Biochemist: What are the two sequences?

Structural biologist: The target is a nucleotidyltransferase family protein from Bacillales, or possibly one domain of it: MRIHHEEDLLRVVKEDGWMMNILAAVRDLHLPDSWVCAGFVRSKVWDVQHGYTERTPLGDVDVIYYDPGDIREEVEKSWEAQLRSVDPSVPWSVKNQARMHAVNGLAPYSSSTDGMSKFPETATALGLAMDEHGGLRLAAPHGVSDTLNMIVRPSPHFMANPQLHPIYEARVAKKNWRAVWTQLQVLSVLEN

The starting design is a 64-residue minibinder: MTEEEEKKVKKEMRKEIKKVMKEAKGLSDEEAKELFKKEFKAFVKYGKKKGVNPDKVLYELFLF

This is the structural model for those sequences.
């Protein structure tokens, strides 16, 4: 295990040119409260903890932002198109967290970090952003410990809402992350 | 299927999950789990029948 705390995480990301290019592309959009999150961060940590020297493929690169002043879905698609013109090889996904309550039926989020805190797993609730000087910021509403220790468990939001338990169980079963990252401990709702 | 047909099927699938979530609010933890277990099987089956990936719909509902 090569990442022991948050500083190690930031160091390995800074050394990864592909991740740095993605973070810079998103920074240059100047979106309010924007982060590259979820599998982007989670998979890098798990790759490093398994000693992999090549990045495992990502199905998407998740960009979130928070703009309650313009919640049109076509605006998200416009940002995706701009990112695609910068790097068409990246599977960009852009979602304004200020409109997601209309999609998911929850109370309105107050920030991108608030939306992130309600992702299905604690290990998925991580985001990175780059400042104008190339410095990195980490959003970790549930800390980094579960991700660094390769524990997959429901987020507090999912755990507190029993109707979401089967969604967590179905998601982790379908993702089958242990096929790629054999050291993961995937907890069922009952084991958590 | 056309893009319009896909959007309609996805909208129906999202509406069904939201309806089940609302119904579950009045149930015990065990009852809610059983309701979602049954409804999820139907949800996945319907998505596959219509050619819509159920995981993509869940992604849009719960991750972003």
């Amino acid at each position: 295990m090569r990442i022991h705390h948050e500083e190690d995480l930031l160091r390995v990301v800074k050394e990864d040119g592909w991740m740095m290019n993605i973070l810079a592309a998103v920074r240059d959009l100047h979106l309010p409260d924007s982060w590259v999150c979820a599998g982007f961060v989670r998979s890098k940590v798990w790759d490093v903890q398994h000693g992999y020297t090549e990045r495992t493929p990502l199905g998407d690169v998740d960009v979130i932002y928070y703009d309650p002043g313009d919640i049109r879905e076509e605006v998200e698609k416009s940002w995706e198109a701009q990112l695609r013109s910068v790097d068409p090889s990246v599977p960009w996904s852009v979602k304004n967290q200020a409109r997601m309550h209309a999609v998911n039926g929850l109370a309105p989020y107050s920030s991108s970090t608030d939306g992130m805190s309600k992702f299905p797993e604690t290990a998925t609730a991580l985001g990175l952003a780059m400042d104008e000087h190339g410095g990195l910021r980490l959003a970790a509403p549930h800390g980094v410990s579960d991700t660094l220790n390769m524990i997959v468990r429901p987020s507090p939001h999912f755990m507190a809402n029993p109707q979401l338990h089967p969604i967590y169980e179905a998601r982790v079963a379908k993702k089958n992350w242990r096929a790629v990252w054999t050291q993961l401990q995937v907890l069922s709702v009952l084991e958590n | 299927m056309t893009e319009e047909e896909e959007k309609k099927v996805k909208k129906e699938m999202r509406k069904e999950i939201k309806k089940v979530m609302k119904e579950a609010k009045g149930l015990s933890d065990e009852e809610a789990k059983e309701l979602f277990k049954k409804e999820f099987k139907a949800f996945v089956k319907y998505g596959k029948k219509k050619g819509v990936n159920p995981d993509k719909v869940l992604y849009e509902l719960f991750l972003f």

Biochemist: Which part of the target forms the site?

Structural biologist: It is mostly helical, taking in the target's Met100 to Asn104 and Phe158 to Lys174 stretches. Strands contribute Asp62 and Ser93, and loops add Asp60, Phe119 and Pro120. All the structures and binding changes here are a computer model's predictions, not experimental observations.

Biochemist: What does F36M, in the binder's second helix, do?

Structural biologist: It ranks far better. The starting design has no reliable placement on the target, whereas this variant settles with Met36 against the target's Gln163, Pro166 and Ile167. Methionine is hydrophobic like phenylalanine, but slimmer and more flexible, so it may fit a surface that a rigid ring cannot. With no trustworthy earlier pose to compare, that remains an inference. This variant becomes the parent sequence, on which further mutations are made.

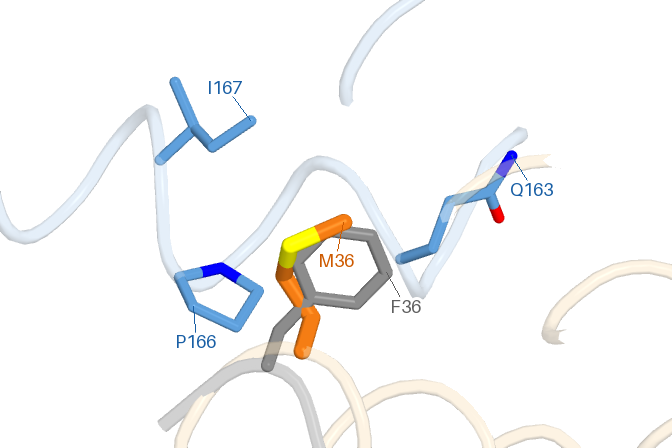
F36M beside the target's Gln163, Pro166 and Ile167, with the old side chain in gray, the new one in orange and target residues in blue. In every panel, a dashed line is a polar contact in that particular model; a bond that most other predictions lack is treated as absent in the text.

Biochemist: And E60P, in the third helix?

Structural biologist: That variant ranks far worse. The binder's Glu60 only grazes the target's Met100 and Val103, and proline still grazes Met100, so little changes locally. But the pose shifts: the binder's Lys18 stops packing against the target's Asn104, and its Asp55 loses both packing and a salt bridge with the target's Lys174. Proline lacks the amide hydrogen that helical hydrogen bonding needs, so a distorted helix is a plausible cause.

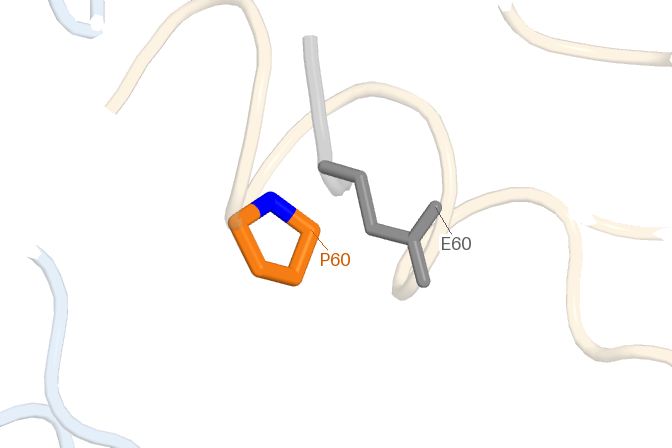
E60P, with no target residue near enough to be drawn.

Biochemist: How does K18Y fare in the first helix?

Structural biologist: It is predicted to diminish binding sharply. In the parent sequence, Lys18 donates a hydrogen bond to the backbone of the target's Ala102 and lies against Asn104 and Gly105. With tyrosine, the binder has no dependable pose. A long, flexible amine suits a backbone carbonyl, and a bulky ring probably cannot reach it in the same way.

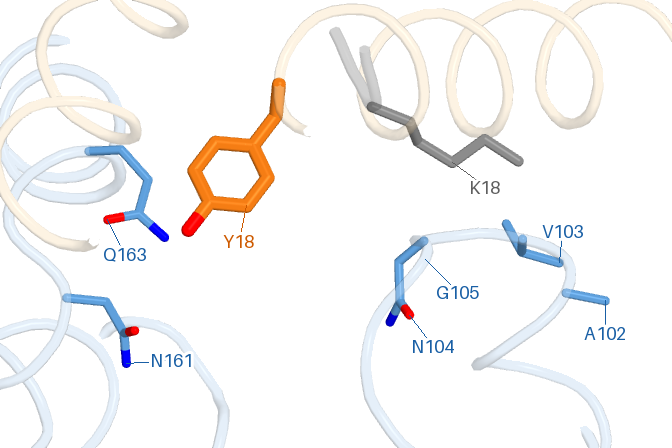
K18Y laid onto the parent's pose, near the target's Ala102, Val103, Asn104 and Gly105.

Biochemist: What about Y59K, in the third helix?

Structural biologist: It ranks worse. The binder's Tyr59 rests against the target's Asp60 and Asp62, and hydrogen-bonds to Asp62 and Ser93. Lysine forms salt bridges with both aspartates, but gives up the ring's packing and the bond to Ser93. Elsewhere, the binder's Lys18 loses its bond to the target's Ala102, and its Ala24 leaves the target's Gln163. Complementary charge apparently does not make up for tyrosine's fit.

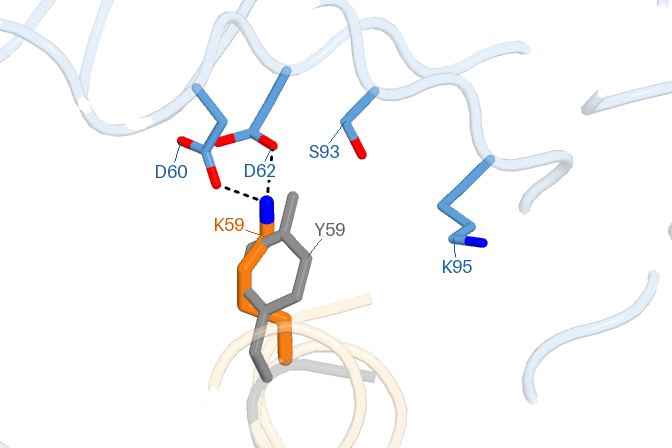
Y59K with the target's Asp60, Asp62, Ser93 and Lys95.

Biochemist: Does R14L, in the first helix, change anything?

Structural biologist: The ranking is about the same. The binder's Arg14 only brushes the target's Val103, and leucine makes no lasting contact. The binder's Phe64 gains packing against the target's Pro120, without evident benefit. Arginine seems to contribute little here, and the parent sequence stays as it is.

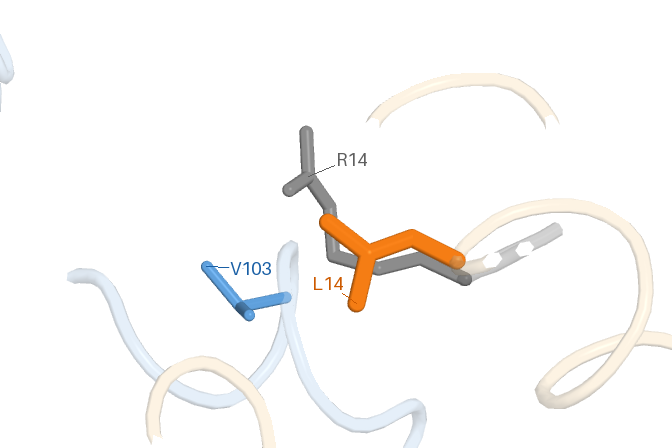
R14L near the target's Val103.

Biochemist: What happens with F64D, at the binder's C-terminus?

Structural biologist: The model predicts a large drop in binding, despite many new contacts. The binder's Phe64 lightly touches the target's Ala38, Asp62, Phe119, Thr124 and Arg171. Aspartate packs against Ala38, hydrogen-bonds to the Gly39 backbone, forms salt bridges with Arg42 and Lys175, and bonds through its own backbone to Arg171. However, it also brings negative charge close to the target's Asp62, and the binder's Tyr59 loses its hydrogen bonds to Asp62 and Ser93. Repulsion and that loss may outweigh the gains, which include new packing by the binder's Phe62 and Leu63.

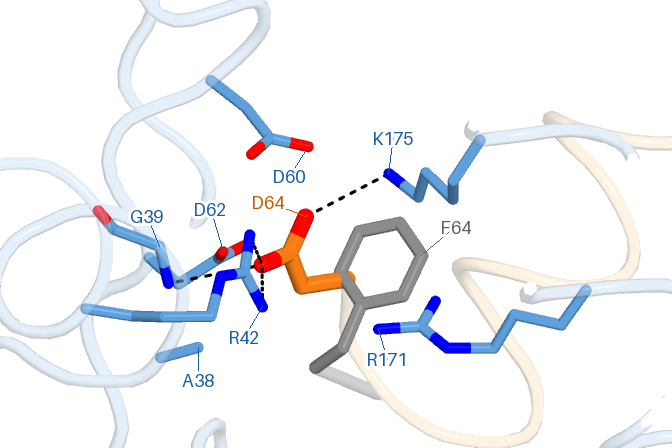
F64D among target residues including Ala38, Gly39, Arg42, Asp62, Arg171 and Lys175.

Biochemist: And L63V, next door at the end of the third helix?

Structural biologist: It ranks about level with the parent sequence. The binder's Leu63 packs against the target's Phe119, and valine reaches both Phe119 and Pro120. The binder's Phe62 also picks up Pro120, while its Tyr59 loses the bond to the target's Ser93. A smaller hydrophobic side chain appears to suit this nonpolar patch too, but it is not carried forward.

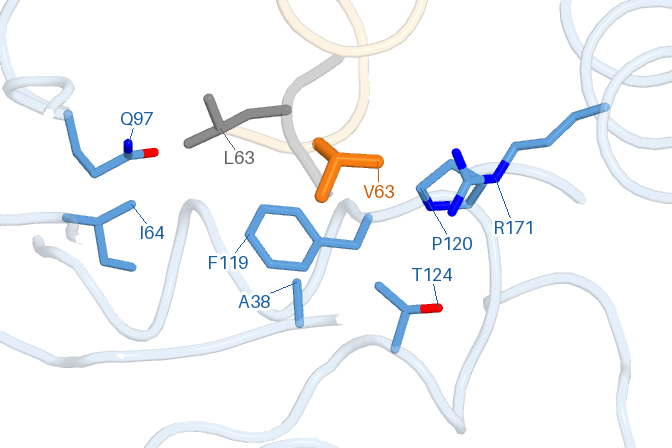
L63V with target residues including Phe119, Pro120, Thr124 and Arg171.

Biochemist: How does R14S turn out?

Structural biologist: It is predicted to boost binding. The binder's Arg14 has only its faint touch on the target's Val103, and serine has no persistent contact. Leucine also gives up that touch without improving the ranking, so the contacts do not explain the gain. The parent sequence now carries F36M+R14S.

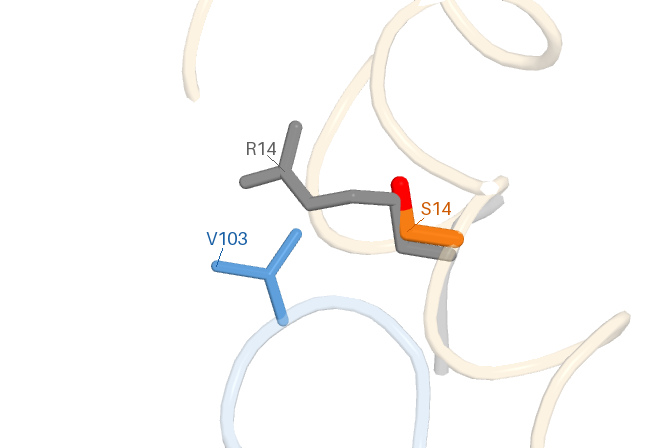
R14S near the target's Val103.

Biochemist: What does K18F do on that background?

Structural biologist: It ranks far worse. Here the binder's Lys18 hydrogen-bonds to the backbone of the target's Ala102 and Val103, and packs against Val103 and Asn104. Phenylalanine lies against Val103, Asn104 and Gly105, but its side chain cannot donate a hydrogen bond. The binder's Ala24 also loses the target's Gln163. Taken with tyrosine, this suggests that aromatic packing is a poor substitute for lysine's bonds to the backbone.

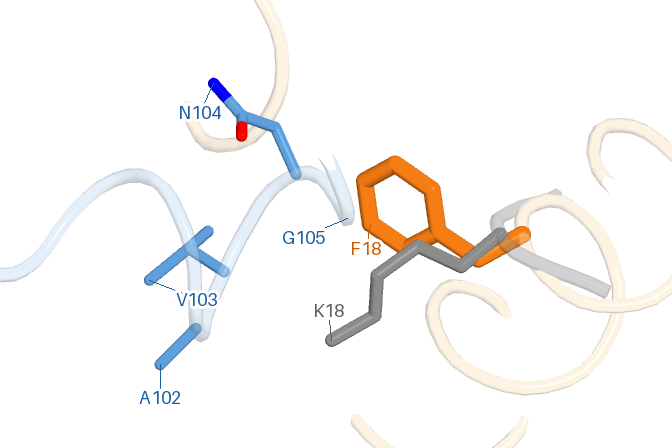
K18F with the target's Ala102, Val103, Asn104 and Gly105.

Biochemist: What about A24L, further along the first helix?

Structural biologist: The variant falls far below the parent sequence. The binder's Ala24 sets its methyl group against the target's Gln163, and with leucine the model cannot place the binder with confidence. There may be too little room for a larger side chain, though without a pose no clash can be confirmed.

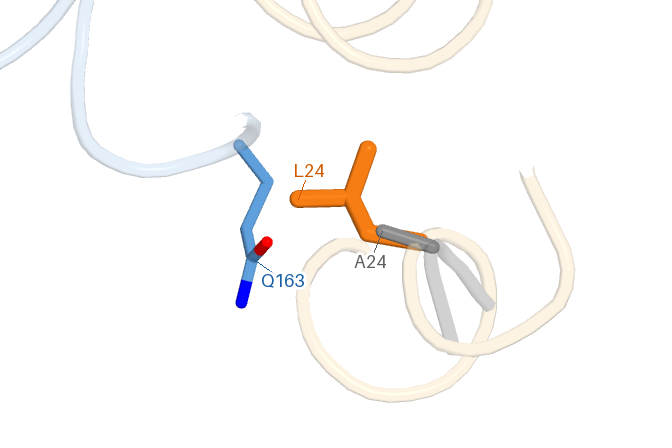
A24L laid onto the parent's pose, beside the target's Gln163.

Biochemist: And E60R, which reverses a charge?

Structural biologist: Predicted binding is essentially unchanged. Arginine at the binder's position 60 skims the target's Met100 and Val103 just as glutamate does. Both residues are comfortable in helices, which fits the idea that proline's problem is backbone geometry rather than the missing negative charge. Glutamate stays.

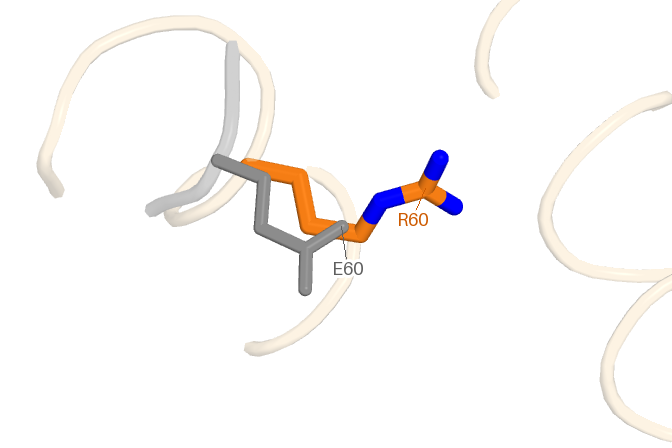
E60R, with no target residue close enough to be shown.

Biochemist: How does L63T compare with the parent sequence?

Structural biologist: It ranks worse. The binder's Leu63 now packs against the target's Phe119 and Pro120, whereas threonine hardly reaches Phe119. The binder's Tyr59 also stops packing against the target's Asp60. Threonine is shaped much like the tolerated valine, with a hydroxyl replacing one methyl, so polarity beside this nonpolar patch is the likely cost.

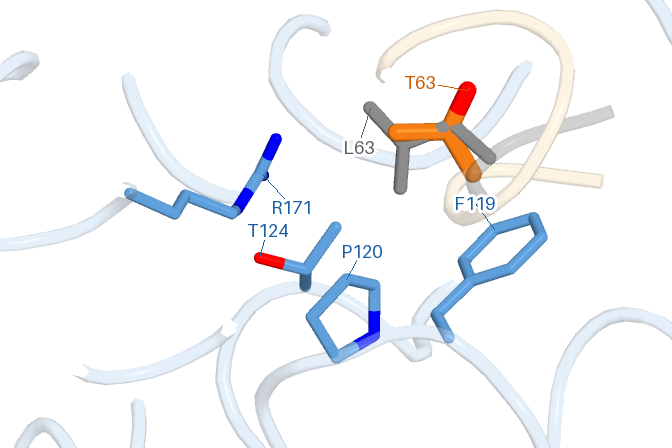
L63T with the target's Phe119, Pro120, Thr124 and Arg171.

Biochemist: What does D29N do, in the second helix?

Structural biologist: It is predicted to diminish binding greatly. Aspartate and asparagine both rest against the target's Pro162, so the local contact does not account for it. Elsewhere, the binder's Ala32 loses packing with the target's Gln163, and its Tyr59 loses packing with Asp62. In exchange, the binder's Glu60 gains a salt bridge to the target's Lys95, and its Leu61 meets the target's Val103 and Asn104. Negative charge near the start of a helix can stabilize it, so the effect might arise within the binder, but that is conjecture.

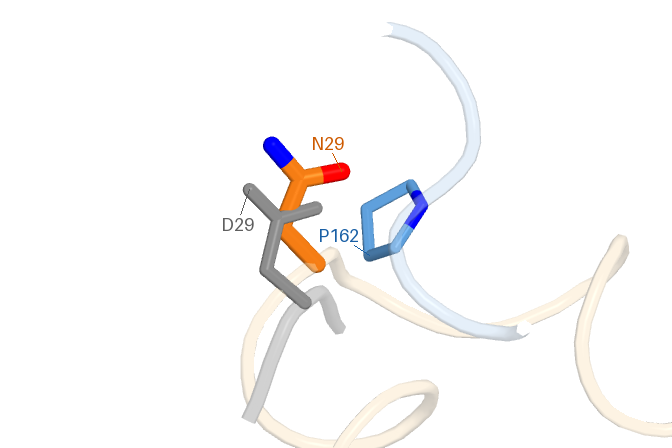
D29N beside the target's Pro162.

Biochemist: And L63F?

Structural biologist: There is no real change in rank. Phenylalanine only grazes the target's Phe119, where the binder's leucine packs against both Phe119 and Pro120. Threonine loses similar contacts and ranks worse, so hydrophobic character seems to matter more here than the exact packing. The parent sequence keeps leucine.

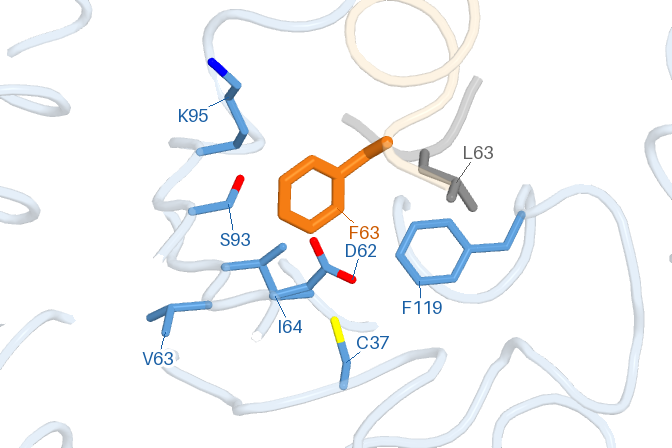
L63F among target residues including Asp62, Ile64, Ser93, Lys95 and Phe119.

Biochemist: What comes of F64T?

Structural biologist: It ranks about the same. In this parent sequence, Phe64 lies against the target's Asp62 and Phe119. Threonine keeps Phe119, trades Asp62 for Ala38, and hydrogen-bonds through its backbone to Arg171. The binder's Leu61 also gains packing with the target's Val103 and a backbone hydrogen bond to Asn104. The ring thus looks dispensable, which points to charge as the trouble with aspartate. This mutation is not kept.

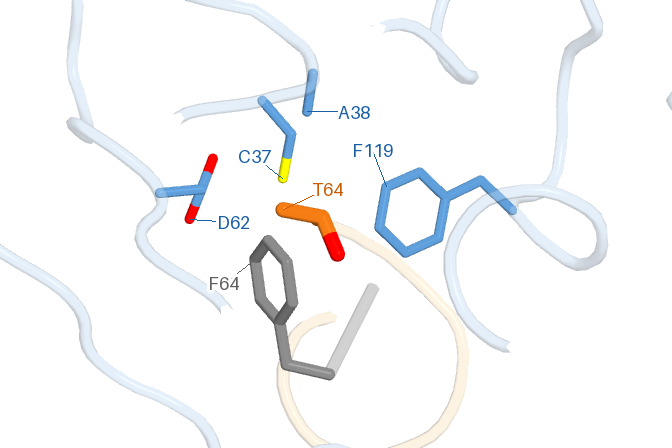
F64T, with the parent laid onto the variant's pose, near the target's Cys37, Ala38, Asp62 and Phe119.

Biochemist: How does A24E fare?

Structural biologist: It ranks far worse. Replacing the binder's alanine against the target's Gln163 again leaves no credible pose. Glutamate could in principle hydrogen-bond to glutamine, but it does as poorly as the hydrophobic leucine. Their greater size is the simplest shared explanation.

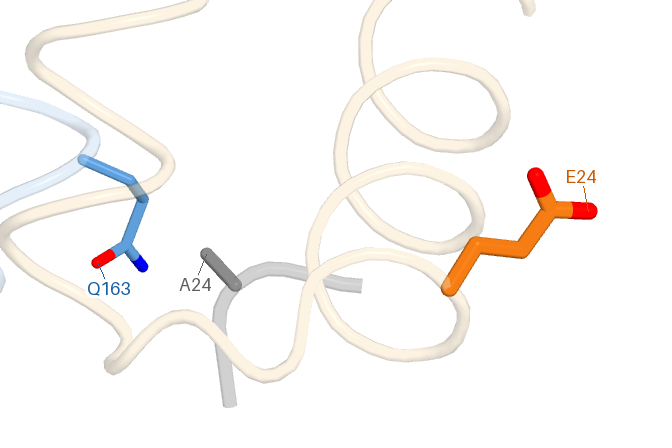
A24E laid onto the parent's pose, beside the target's Gln163.

Biochemist: And D55W, in the third helix?

Structural biologist: The model expects it to diminish binding. The binder's Asp55 packs against the target's Lys174 and forms a salt bridge with it. Tryptophan spreads over Ala170, Arg171 and Lys174, and the binder's Tyr59 gains packing with the target's Ser93, but the charge pair is gone. Beside these basic residues, an acid seems to be worth more than extra contact area.

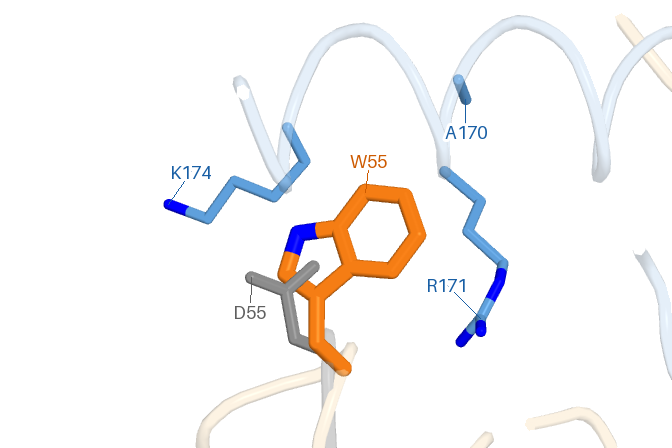
D55W with the target's Ala170, Arg171 and Lys174.

Biochemist: Which design comes out best overall?

Structural biologist: F36M+R14S, which ranks far better than the start and has a confidently predicted interface: MTEEEEKKVKKEMSKEIKKVMKEAKGLSDEEAKELMKKEFKAFVKYGKKKGVNPDKVLYELFLF

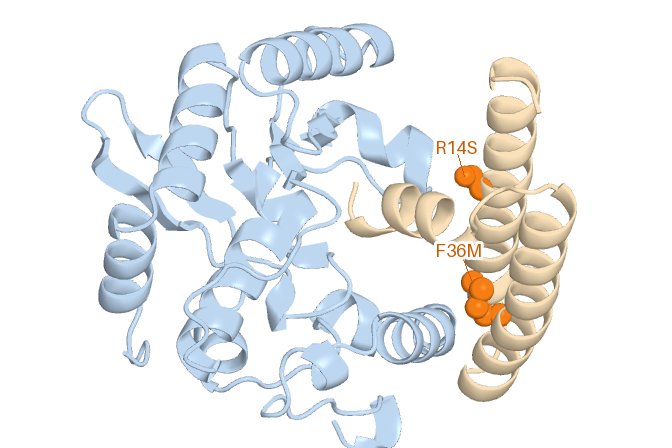
The whole final complex, with the target in pale blue, the binder in pale orange and the side chains that differ from the start as orange spheres.

Biochemist: So what does this target want from a binder?

Structural biologist: The predictions favor a hydrophobic face against the target's Phe158 to Ala170 stretch. The binder's flexible Met36 is preferred to phenylalanine there, and Ala24 apparently needs to stay small beside the target's Gln163. The binder's Met21, Ala32, Lys33, Lys37, Phe40 and Phe62 also pack on this stretch, though no variant tests them.

Around that face, the model favors specific polar partners: the binder's Lys18 for the backbone of the target's Ala102 and Val103, its Tyr59 for the target's Asp62 and Ser93, and its Asp55 for the target's Lys174. Binder position 63 does best with a hydrophobic side chain near the target's Phe119. Ser14 and Asp29 are also preferred in the binder, for reasons the contacts leave open.

The predictions argue against aromatic rings at binder position 18, larger side chains at 24, proline at 60, a polar residue at 63 and an acid at 64 near the target's Asp62. They also caution against choosing a mutation just because it adds salt bridges or packing, since those gains can displace interactions that seem to matter more.